The target is Group-specific protein from Bacillaceae.

Target sequence: MKPQTKERAEIIYSMLGQIIQKESASENELNRLTEICQLLKEDVEVGEKTSGVLDDLCEFGEKALQLNSDKQREEFIQQENRKLEEYYEHFKILLEGK

Starting binder: SEEDADQRQTERNILDALEAGDRERFYRLAFISLAFYYFEAYRYARNPDASPEEREAWLNYFLRHLEFVEAALRRAQ

This is the structural model for those sequences.
Amino acid sequence: MKPQTKERAEIIYSMLGQIIQKESASENELNRLTEICQLLKEDVEVGEKTSGVLDDLCEFGEKALQLNSDKQREEFIQQENRKLEEYYEHFKILLEGK
Amino acid sequence: SEEDADQRQTERNILDALEAGDRERFYRLAFISLAFYYFEAYRYARNPDASPEEREAWLNYFLRHLEFVEAALRRAQ
């Protein structure tokens, strides 16, 4: 994995971990997550499976950003916990497997 | 700090799950948060651009969290 590709994957893994353990995310955190996911989707080293996870993460971020309050976002994040954990595991395997 | 506040929120979430008897949420939060703090401490330790202060801070966040999760796991038995 090229250094920039790995760095972006590491940032996503870190941000996912924070969101999952806090069960919350600020609008700034969600915007940054979706921005980095879009950048990684354009990387030629990203396979179909990872591209699909990145699509799902962008959709998650956009849905969370459409909510009107921090409480609604926290509830949405808690409802999505199992999906978020699946994405987290995907990036763990990606970073370990190279 | 913002990082300390995030860690305190994580601790609260873990304890809330424990007190509610929500075993799936409890173990998910406990082990994902351990993985997160391990990864951050490792990442900062190996980053040539990280300051000694940053490396020490993230090592301490991990060590503190490890101690917290151990106590929570013992309480959950």

All structures and shifts in binding described here come from computation, not from measurement.

Q: The binder's Ala35 only grazes the target's Tyr13 and Tyr88. What does Ala35Glu do?

A: It is predicted to be tolerated, and the starting design remains the current lead. Glu35 hydrogen-bonds to Tyr13 and forms a salt bridge with target Lys92, but binder Ile32 loses touch with Tyr88, so gains and losses may cancel.

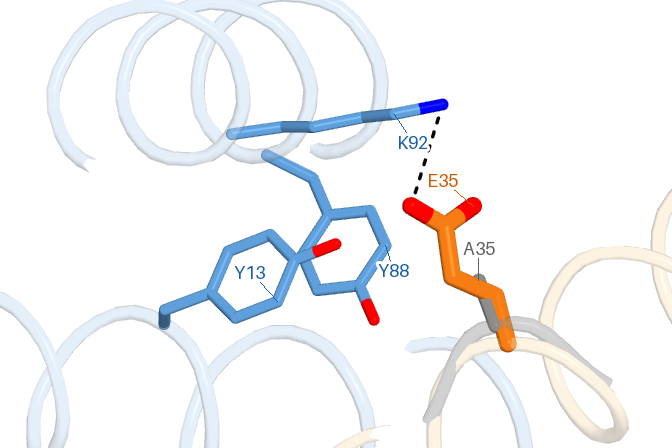
Ala35Glu beside target Tyr13, Tyr88 and Lys92, with the old side chain gray, the new one orange and target residues blue. Throughout, dashed lines are the polar contacts of just the one model drawn; the discussion ignores those that don't recur across predictions.

Q: Binder Glu24 forms a salt bridge with target Arg82. How does Glu24Leu fare?

A: It is predicted to bind worse. Leucine hardly reaches Arg82, and a hydrophobic group is probably a poor match for this charged spot.

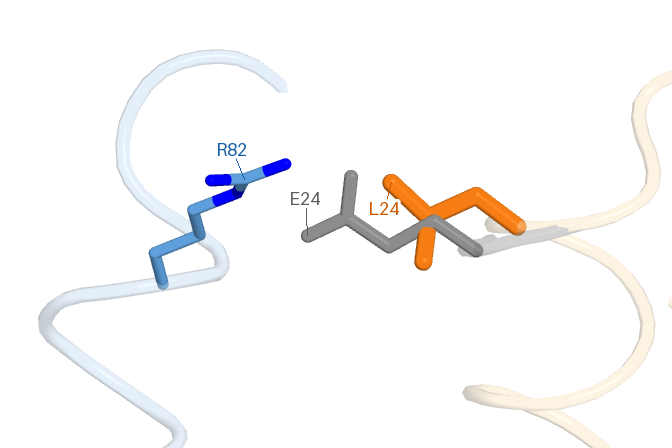
Glu24Leu with target Arg82.

Q: Binder Asp6 hydrogen-bonds to target Gln18 and pairs with Lys22, while binder Phe39 rests against target Glu10 and Tyr13. What about Asp6Ala/Phe39Leu?

A: The modelled interface deteriorates sharply. Ala6 keeps only a nonpolar contact with Lys22, and Leu39 reaches Tyr13 but not Glu10. Either loss could be responsible.

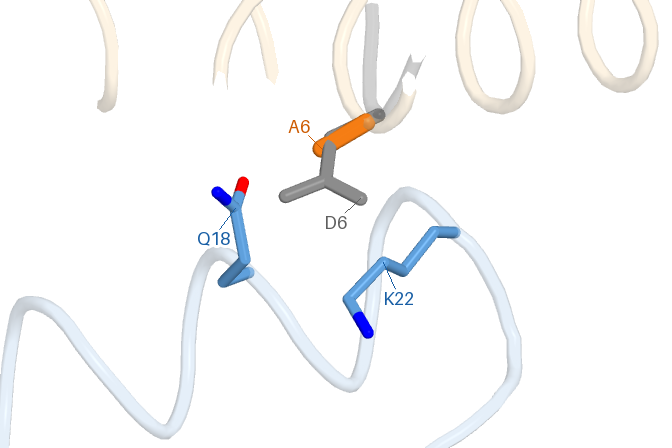
Asp6Ala with target Gln18 and Lys22.

Q: Binder Phe36 lies across target Ser14, Gly17, Gln18 and Gln21, and binder Arg43 touches target Glu10. What happens with Phe36Gly/Arg43Lys?

A: This mutant is predicted to weaken binding. Gly36 just brushes target Tyr88, Lys43 just brushes Ser14, and binder Asp6 lets go of Gln18. Removing a ring that covers the small Gly17 plausibly leaves a hollow, though the lysine may share the blame.

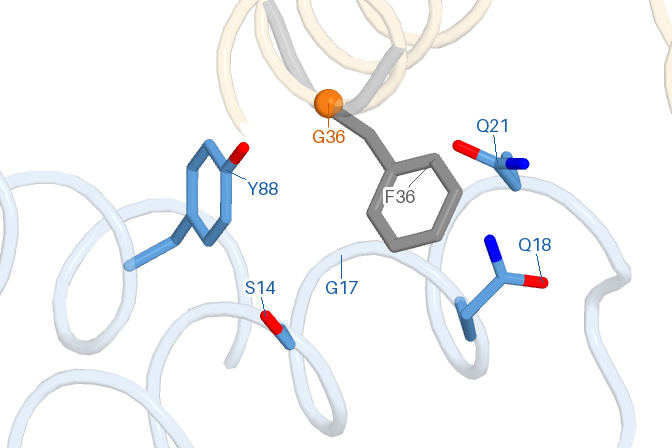
Phe36Gly with target Ser14, Gly17, Gln18, Gln21 and Tyr88.

Q: Binder Asp6 engages target Gln18 and Lys22, and binder Glu24 pairs with target Arg82. How does Asp6Glu/Glu24Asn compare?

A: It is inferior by the score. Glu6 keeps the Lys22 salt bridge but loses Gln18, and Asn24 makes no lasting contact. Preserving the charge at position 6 is not enough in this pairing.

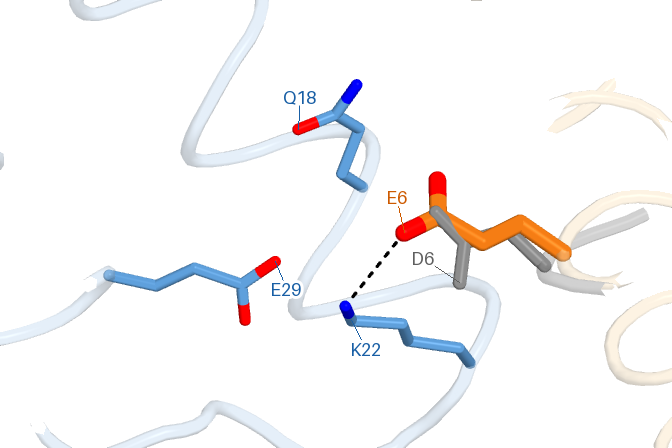
Asp6Glu with target Gln18, Lys22 and Glu29.

Q: Binder Arg25 makes a salt bridge with Glu23, in a loop of the target. What follows from Arg25Gln?

A: The change is predicted to be severely damaging. Gln25 still hydrogen-bonds to Glu23, but the charge pairing is gone, and binder Leu29 slips off target Gln21 and Glu23. The arginine seems to hold this stretch of helix against the loop.

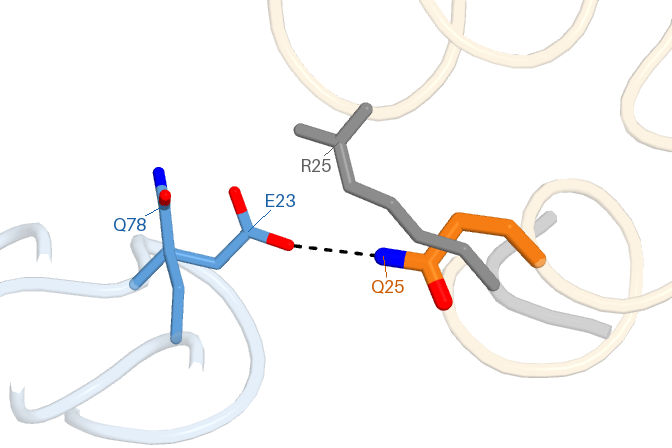
Arg25Gln with target Glu23 and Gln78.

Q: Binder Glu24 sits opposite the positive charge of target Arg82, its salt-bridge partner. What is the effect of Glu24Arg?

A: Predicted binding is about the same, and the current lead stays. Arg24 lies against Arg82 despite their like charges, while binder Arg28 is no longer close to that charge. The salt bridge thus looks dispensable, and a long, charged side chain may be what suits this position.

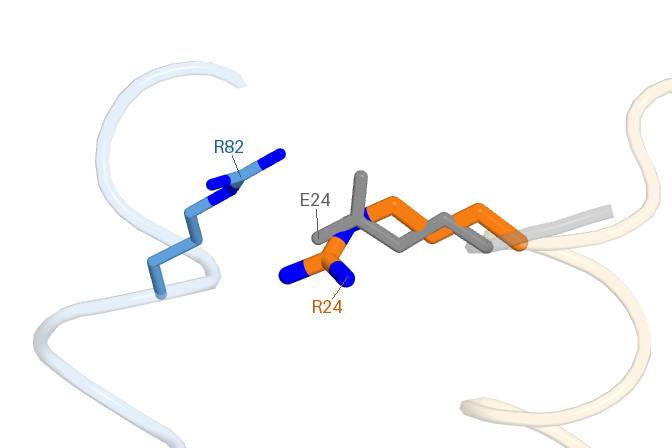
Glu24Arg with target Arg82.

Q: Binder Arg28 touches target Asn81 and Glu85, near the like charge of Arg82, and binder Tyr37 skims target Gln21. What does Arg28Gln/Tyr37Ser bring?

A: The pair is predicted to be tolerated, without displacing the current lead. Gln28 hydrogen-bonds to the side chain and backbone of Asn81. Ser37 has no stable partner, but binder Tyr61 now hydrogen-bonds to Gln21. These new bonds may offset what is given up.

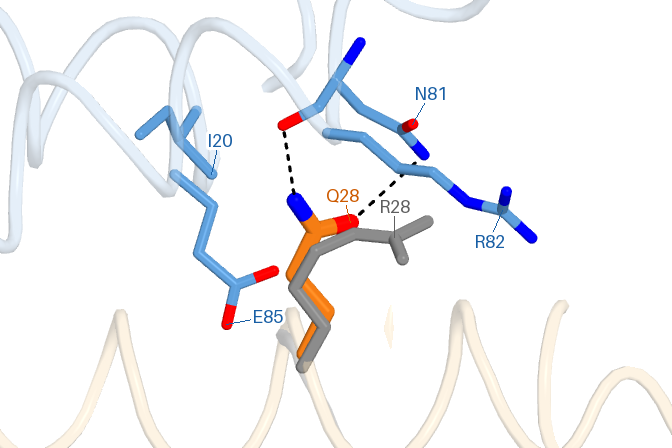
Arg28Gln with target Ile20, Asn81, Arg82 and Glu85.

Q: Binder Glu2 has no regular contact with the target, whereas binder Ile32 nestles among target Ile20, Glu85 and Tyr88. How does Glu2Ser/Ile32Tyr do?

A: It is predicted to bind far worse. Ser2 stays out of contact, and Tyr32 keeps Glu85 and Tyr88 but loses Ile20. Binder Glu24 also parts from target Arg82, and binder Phe39 from target Glu10. The ring is probably too bulky, although it is not tested alone.

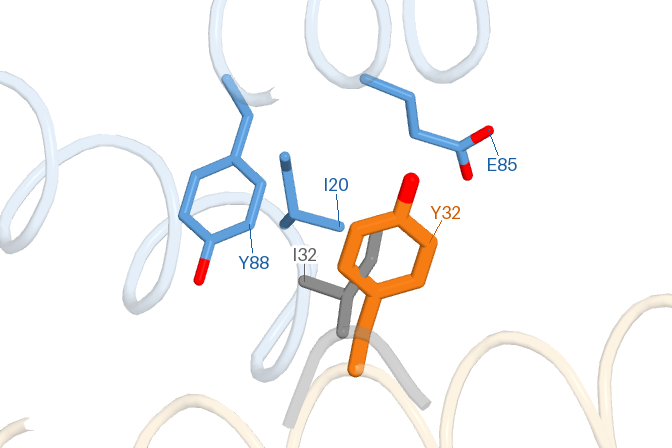
Ile32Tyr with target Ile20, Glu85 and Tyr88.

Q: Binder Asp6 bonds to target Gln18 and Lys22, and binder Glu40 hydrogen-bonds to target Ser14. What comes of Asp6Phe/Glu40Asp?

A: The modelled interface deteriorates. Phe6 lies against target Gln18, Gln21 and Lys22 but cannot replace the polar bonds, and Asp40 appears too short to reach Ser14. Both may contribute.

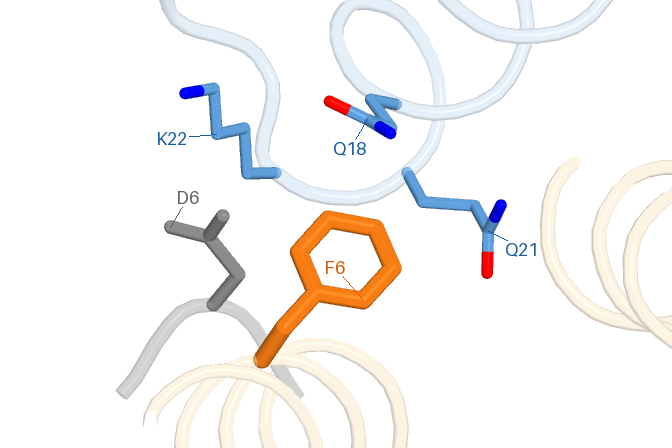
Asp6Phe with target Gln18, Gln21 and Lys22.

Q: With binder Asp6 holding target Gln18 and Lys22, and binder Tyr37 at the fringe of target Gln21, how does Asp6Gln/Tyr37Asn perform?

A: Binding is predicted to weaken. Gln6 only skims its neighbours, and Asn37 remains marginal at Gln21. Since an earlier mutant tolerates losing Tyr37, suspicion falls mainly on the missing aspartate.

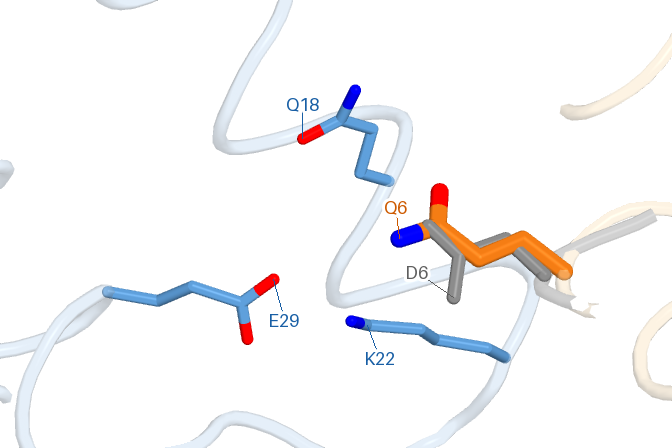
Asp6Gln with target Gln18, Lys22 and Glu29.

Q: Glu67, in the binder's third helix, makes no lasting contact with the target. What does Glu67Pro do?

A: The modelled interface improves, and this mutant becomes the current lead. Pro67 is also out of contact, yet binder Arg28 gains a salt bridge with target Glu85, and binder Tyr37 a hydrogen bond to target Gln21. Proline usually disturbs helices and may shift this one, but the contacts do not really explain the gain: the same bridge appears in poorer mutants too.

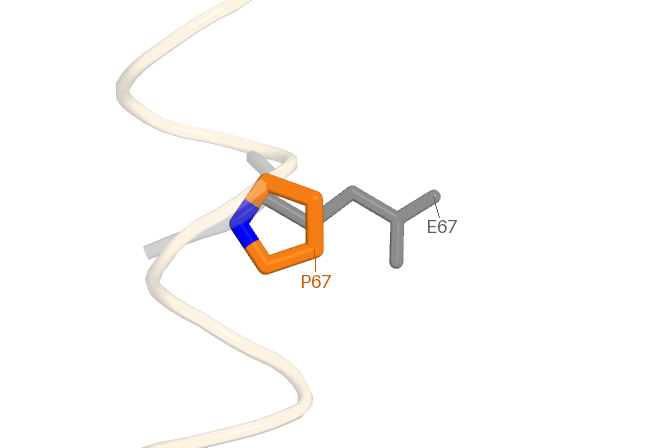
Glu67Pro, with no target residue near enough to draw.

Q: In the current lead, binder Arg25 pairs with target Glu23, and binder Arg28 pairs with target Glu85 while touching Ile20 and Asn81. What about Arg25Glu/Arg28Ile?

A: The mutant is far inferior by the score, and the binder cannot be placed reliably on the target. Glu25 would face another acid, and Ile28 can form no salt bridge. Given the Arg25Gln result, the charge reversal is a likely contributor.

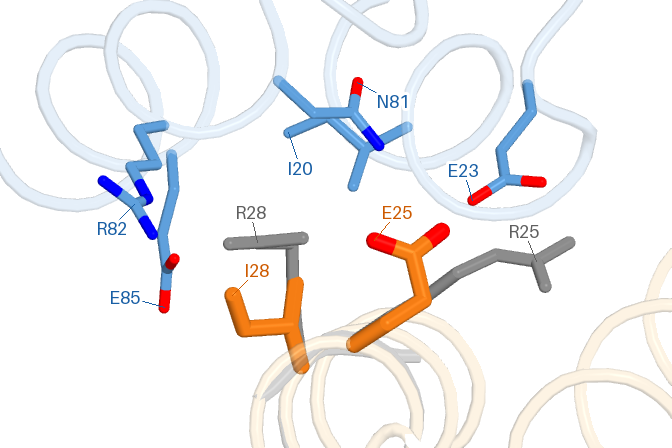
Arg25Glu/Arg28Ile laid onto the earlier design's pose, with target Ile20, Glu23, Asn81, Arg82 and Glu85.

Q: Binder Thr10 leans on target Gln21. How does Thr10Ala fare?

A: The modelled interface is essentially unchanged, so the current lead keeps threonine. Ala10 still touches Gln21, suggesting that the hydroxyl adds little.

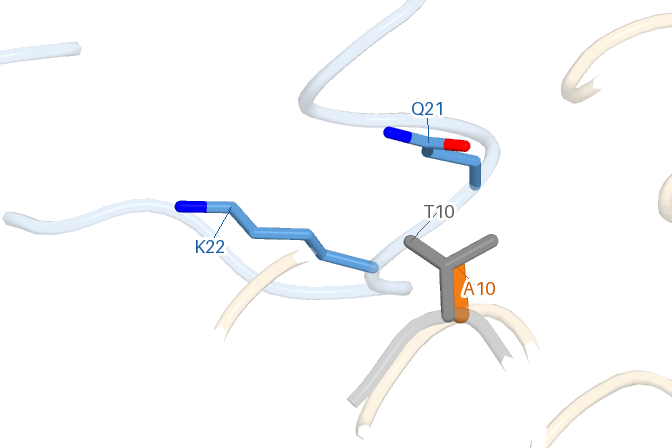
Thr10Ala with target Gln21 and Lys22.

Q: Binder Ala35 makes only faint contact with target Tyr13 and Tyr88. What happens with Ala35Tyr?

A: It is predicted to weaken binding greatly, even though Tyr35 settles against Tyr13 and target Lys92. As glutamate is tolerated here, the space may accept a flexible side chain but not a rigid ring.

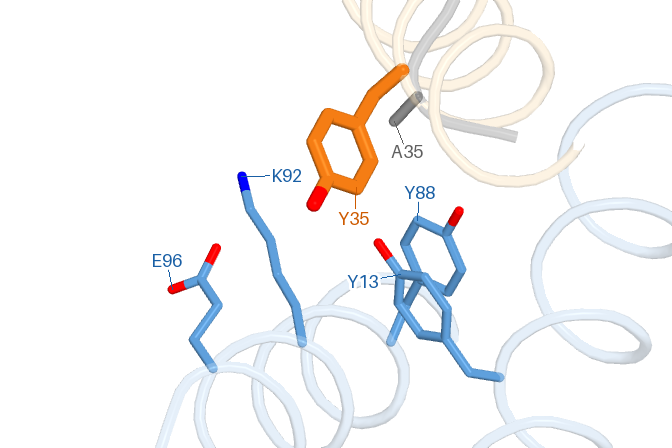
Ala35Tyr with target Tyr13, Tyr88, Lys92 and Glu96.

Q: Binder Phe31 has no consistent partner on the target, and binder Glu40 hydrogen-bonds to target Ser14. What is the effect of Phe31Arg/Glu40Gln?

A: The pair is predicted to be advantageous, and both changes join Pro67 in the current lead. Arg31 forms salt bridges with target Glu85 and Glu89, while Gln40 keeps the Ser14 bond. Meeting an acidic patch with a positive charge is the likelier cause, though neither change is isolated.

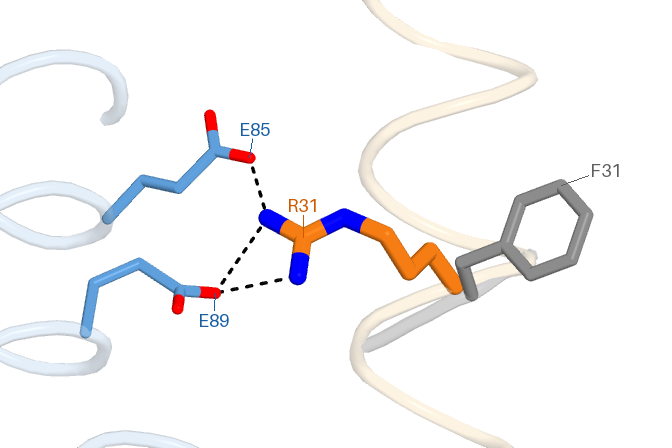
Phe31Arg with target Glu85 and Glu89.

Q: Binder Ile32 now touches target Gly17, Ile20, Glu85 and Tyr88, and binder Arg43 only brushes target Glu10, Ile11 and Ser14. How does Ile32Val/Arg43Leu compare?

A: It is superior by the score and takes over as the current lead. Val32 keeps the same neighbours, Leu43 rests against Glu10, and the backbone of binder Phe36 gains a hydrogen bond to Tyr88, although binder Arg31 loses target Glu89. The smaller valine may let the helix sit closer, but the credit cannot be divided.

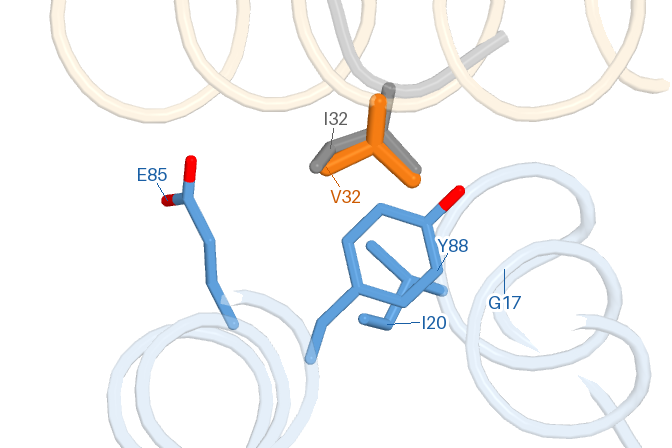
Ile32Val with target Gly17, Ile20, Glu85 and Tyr88.

Q: Binder Thr10 touches target Gln21, and binder Arg31 pairs with target Glu85. What follows from Thr10Glu/Arg31Asn?

A: This is predicted to be highly damaging, and no dependable binding arrangement emerges. Asparagine cannot keep the salt bridge, and glutamate may crowd a spot that accepts threonine or alanine. With no contacts to inspect, both ideas remain tentative.

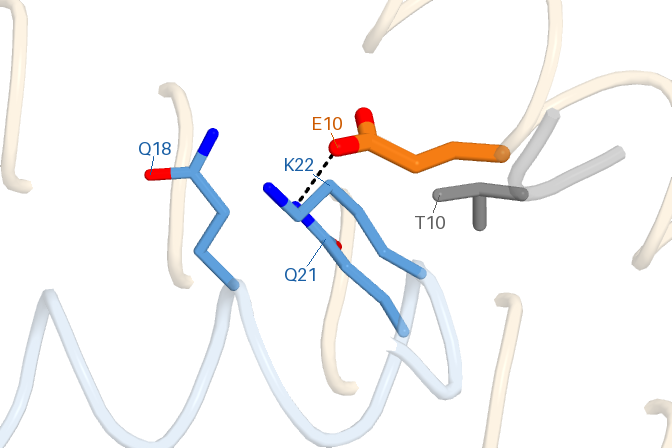
Thr10Glu with target Gln18, Gln21 and Lys22.

Q: Binder Leu29 lies against target Gln21 and Glu23, and binder Phe39 against target Glu10 and Tyr13. What does Leu29Ile/Phe39Leu do?

A: The modelled interface deteriorates markedly. Ile29 keeps its partners, while Leu39 holds Tyr13 and trades Glu10 for target Leu95. Binder Asp6 also loses its hydrogen bond to target Gln18, and binder Phe36 leaves Gln21. Both mutants containing Phe39Leu fall steeply, which suggests, without proving, that the aromatic ring matters.

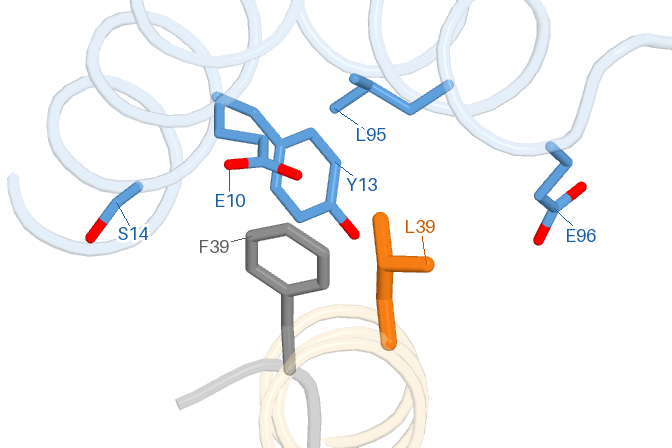
Phe39Leu with target Glu10, Tyr13, Ser14, Leu95 and Glu96.

The best design overall carries Phe31Arg/Ile32Val/Glu40Gln/Arg43Leu/Glu67Pro. It is predicted to bind far better than the starting binder, and its interface is modelled with confidence.

Final binder: SEEDADQRQTERNILDALEAGDRERFYRLARVSLAFYYFQAYLYARNPDASPEEREAWLNYFLRHLPFVEAALRRAQ

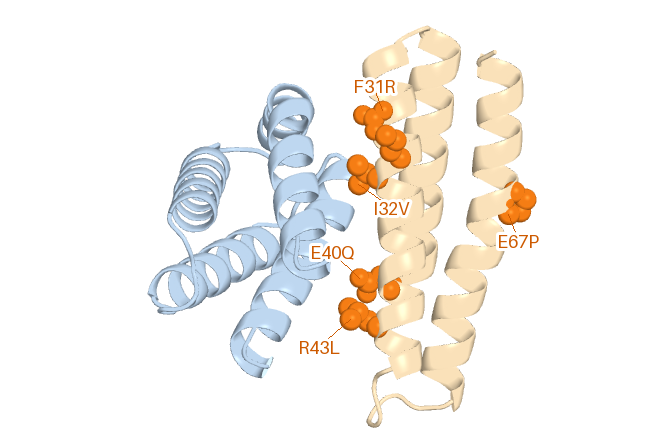
The final complex, with the target pale blue, the binder pale orange and side chains that differ from the start as orange spheres.

For this target, the predictions favor a binder whose second helix supplies a nonpolar core: a compact branched residue at 32 against target Ile20 and Tyr88, and phenylalanines at 36 and 39 over target Gly17 and Tyr13. Around that core they favor binder Arg25 facing target Glu23, Arg31 facing Glu85, Asp6 engaging Gln18 and Lys22, and a side chain at 40 long enough to hydrogen-bond to Ser14. Binder Leu43 and Pro67 belong to the best design, though their roles are less clear.

There appears to be latitude for glutamate or arginine at binder position 24, arginine or glutamine at 28, and threonine or alanine at 10. The predictions argue against tyrosine at 35, leucine at 24 and losing the positive charge at 25. On the weaker evidence of paired changes, they also discourage a bulky ring at 32 and replacing Asp6, Phe36 or Phe39.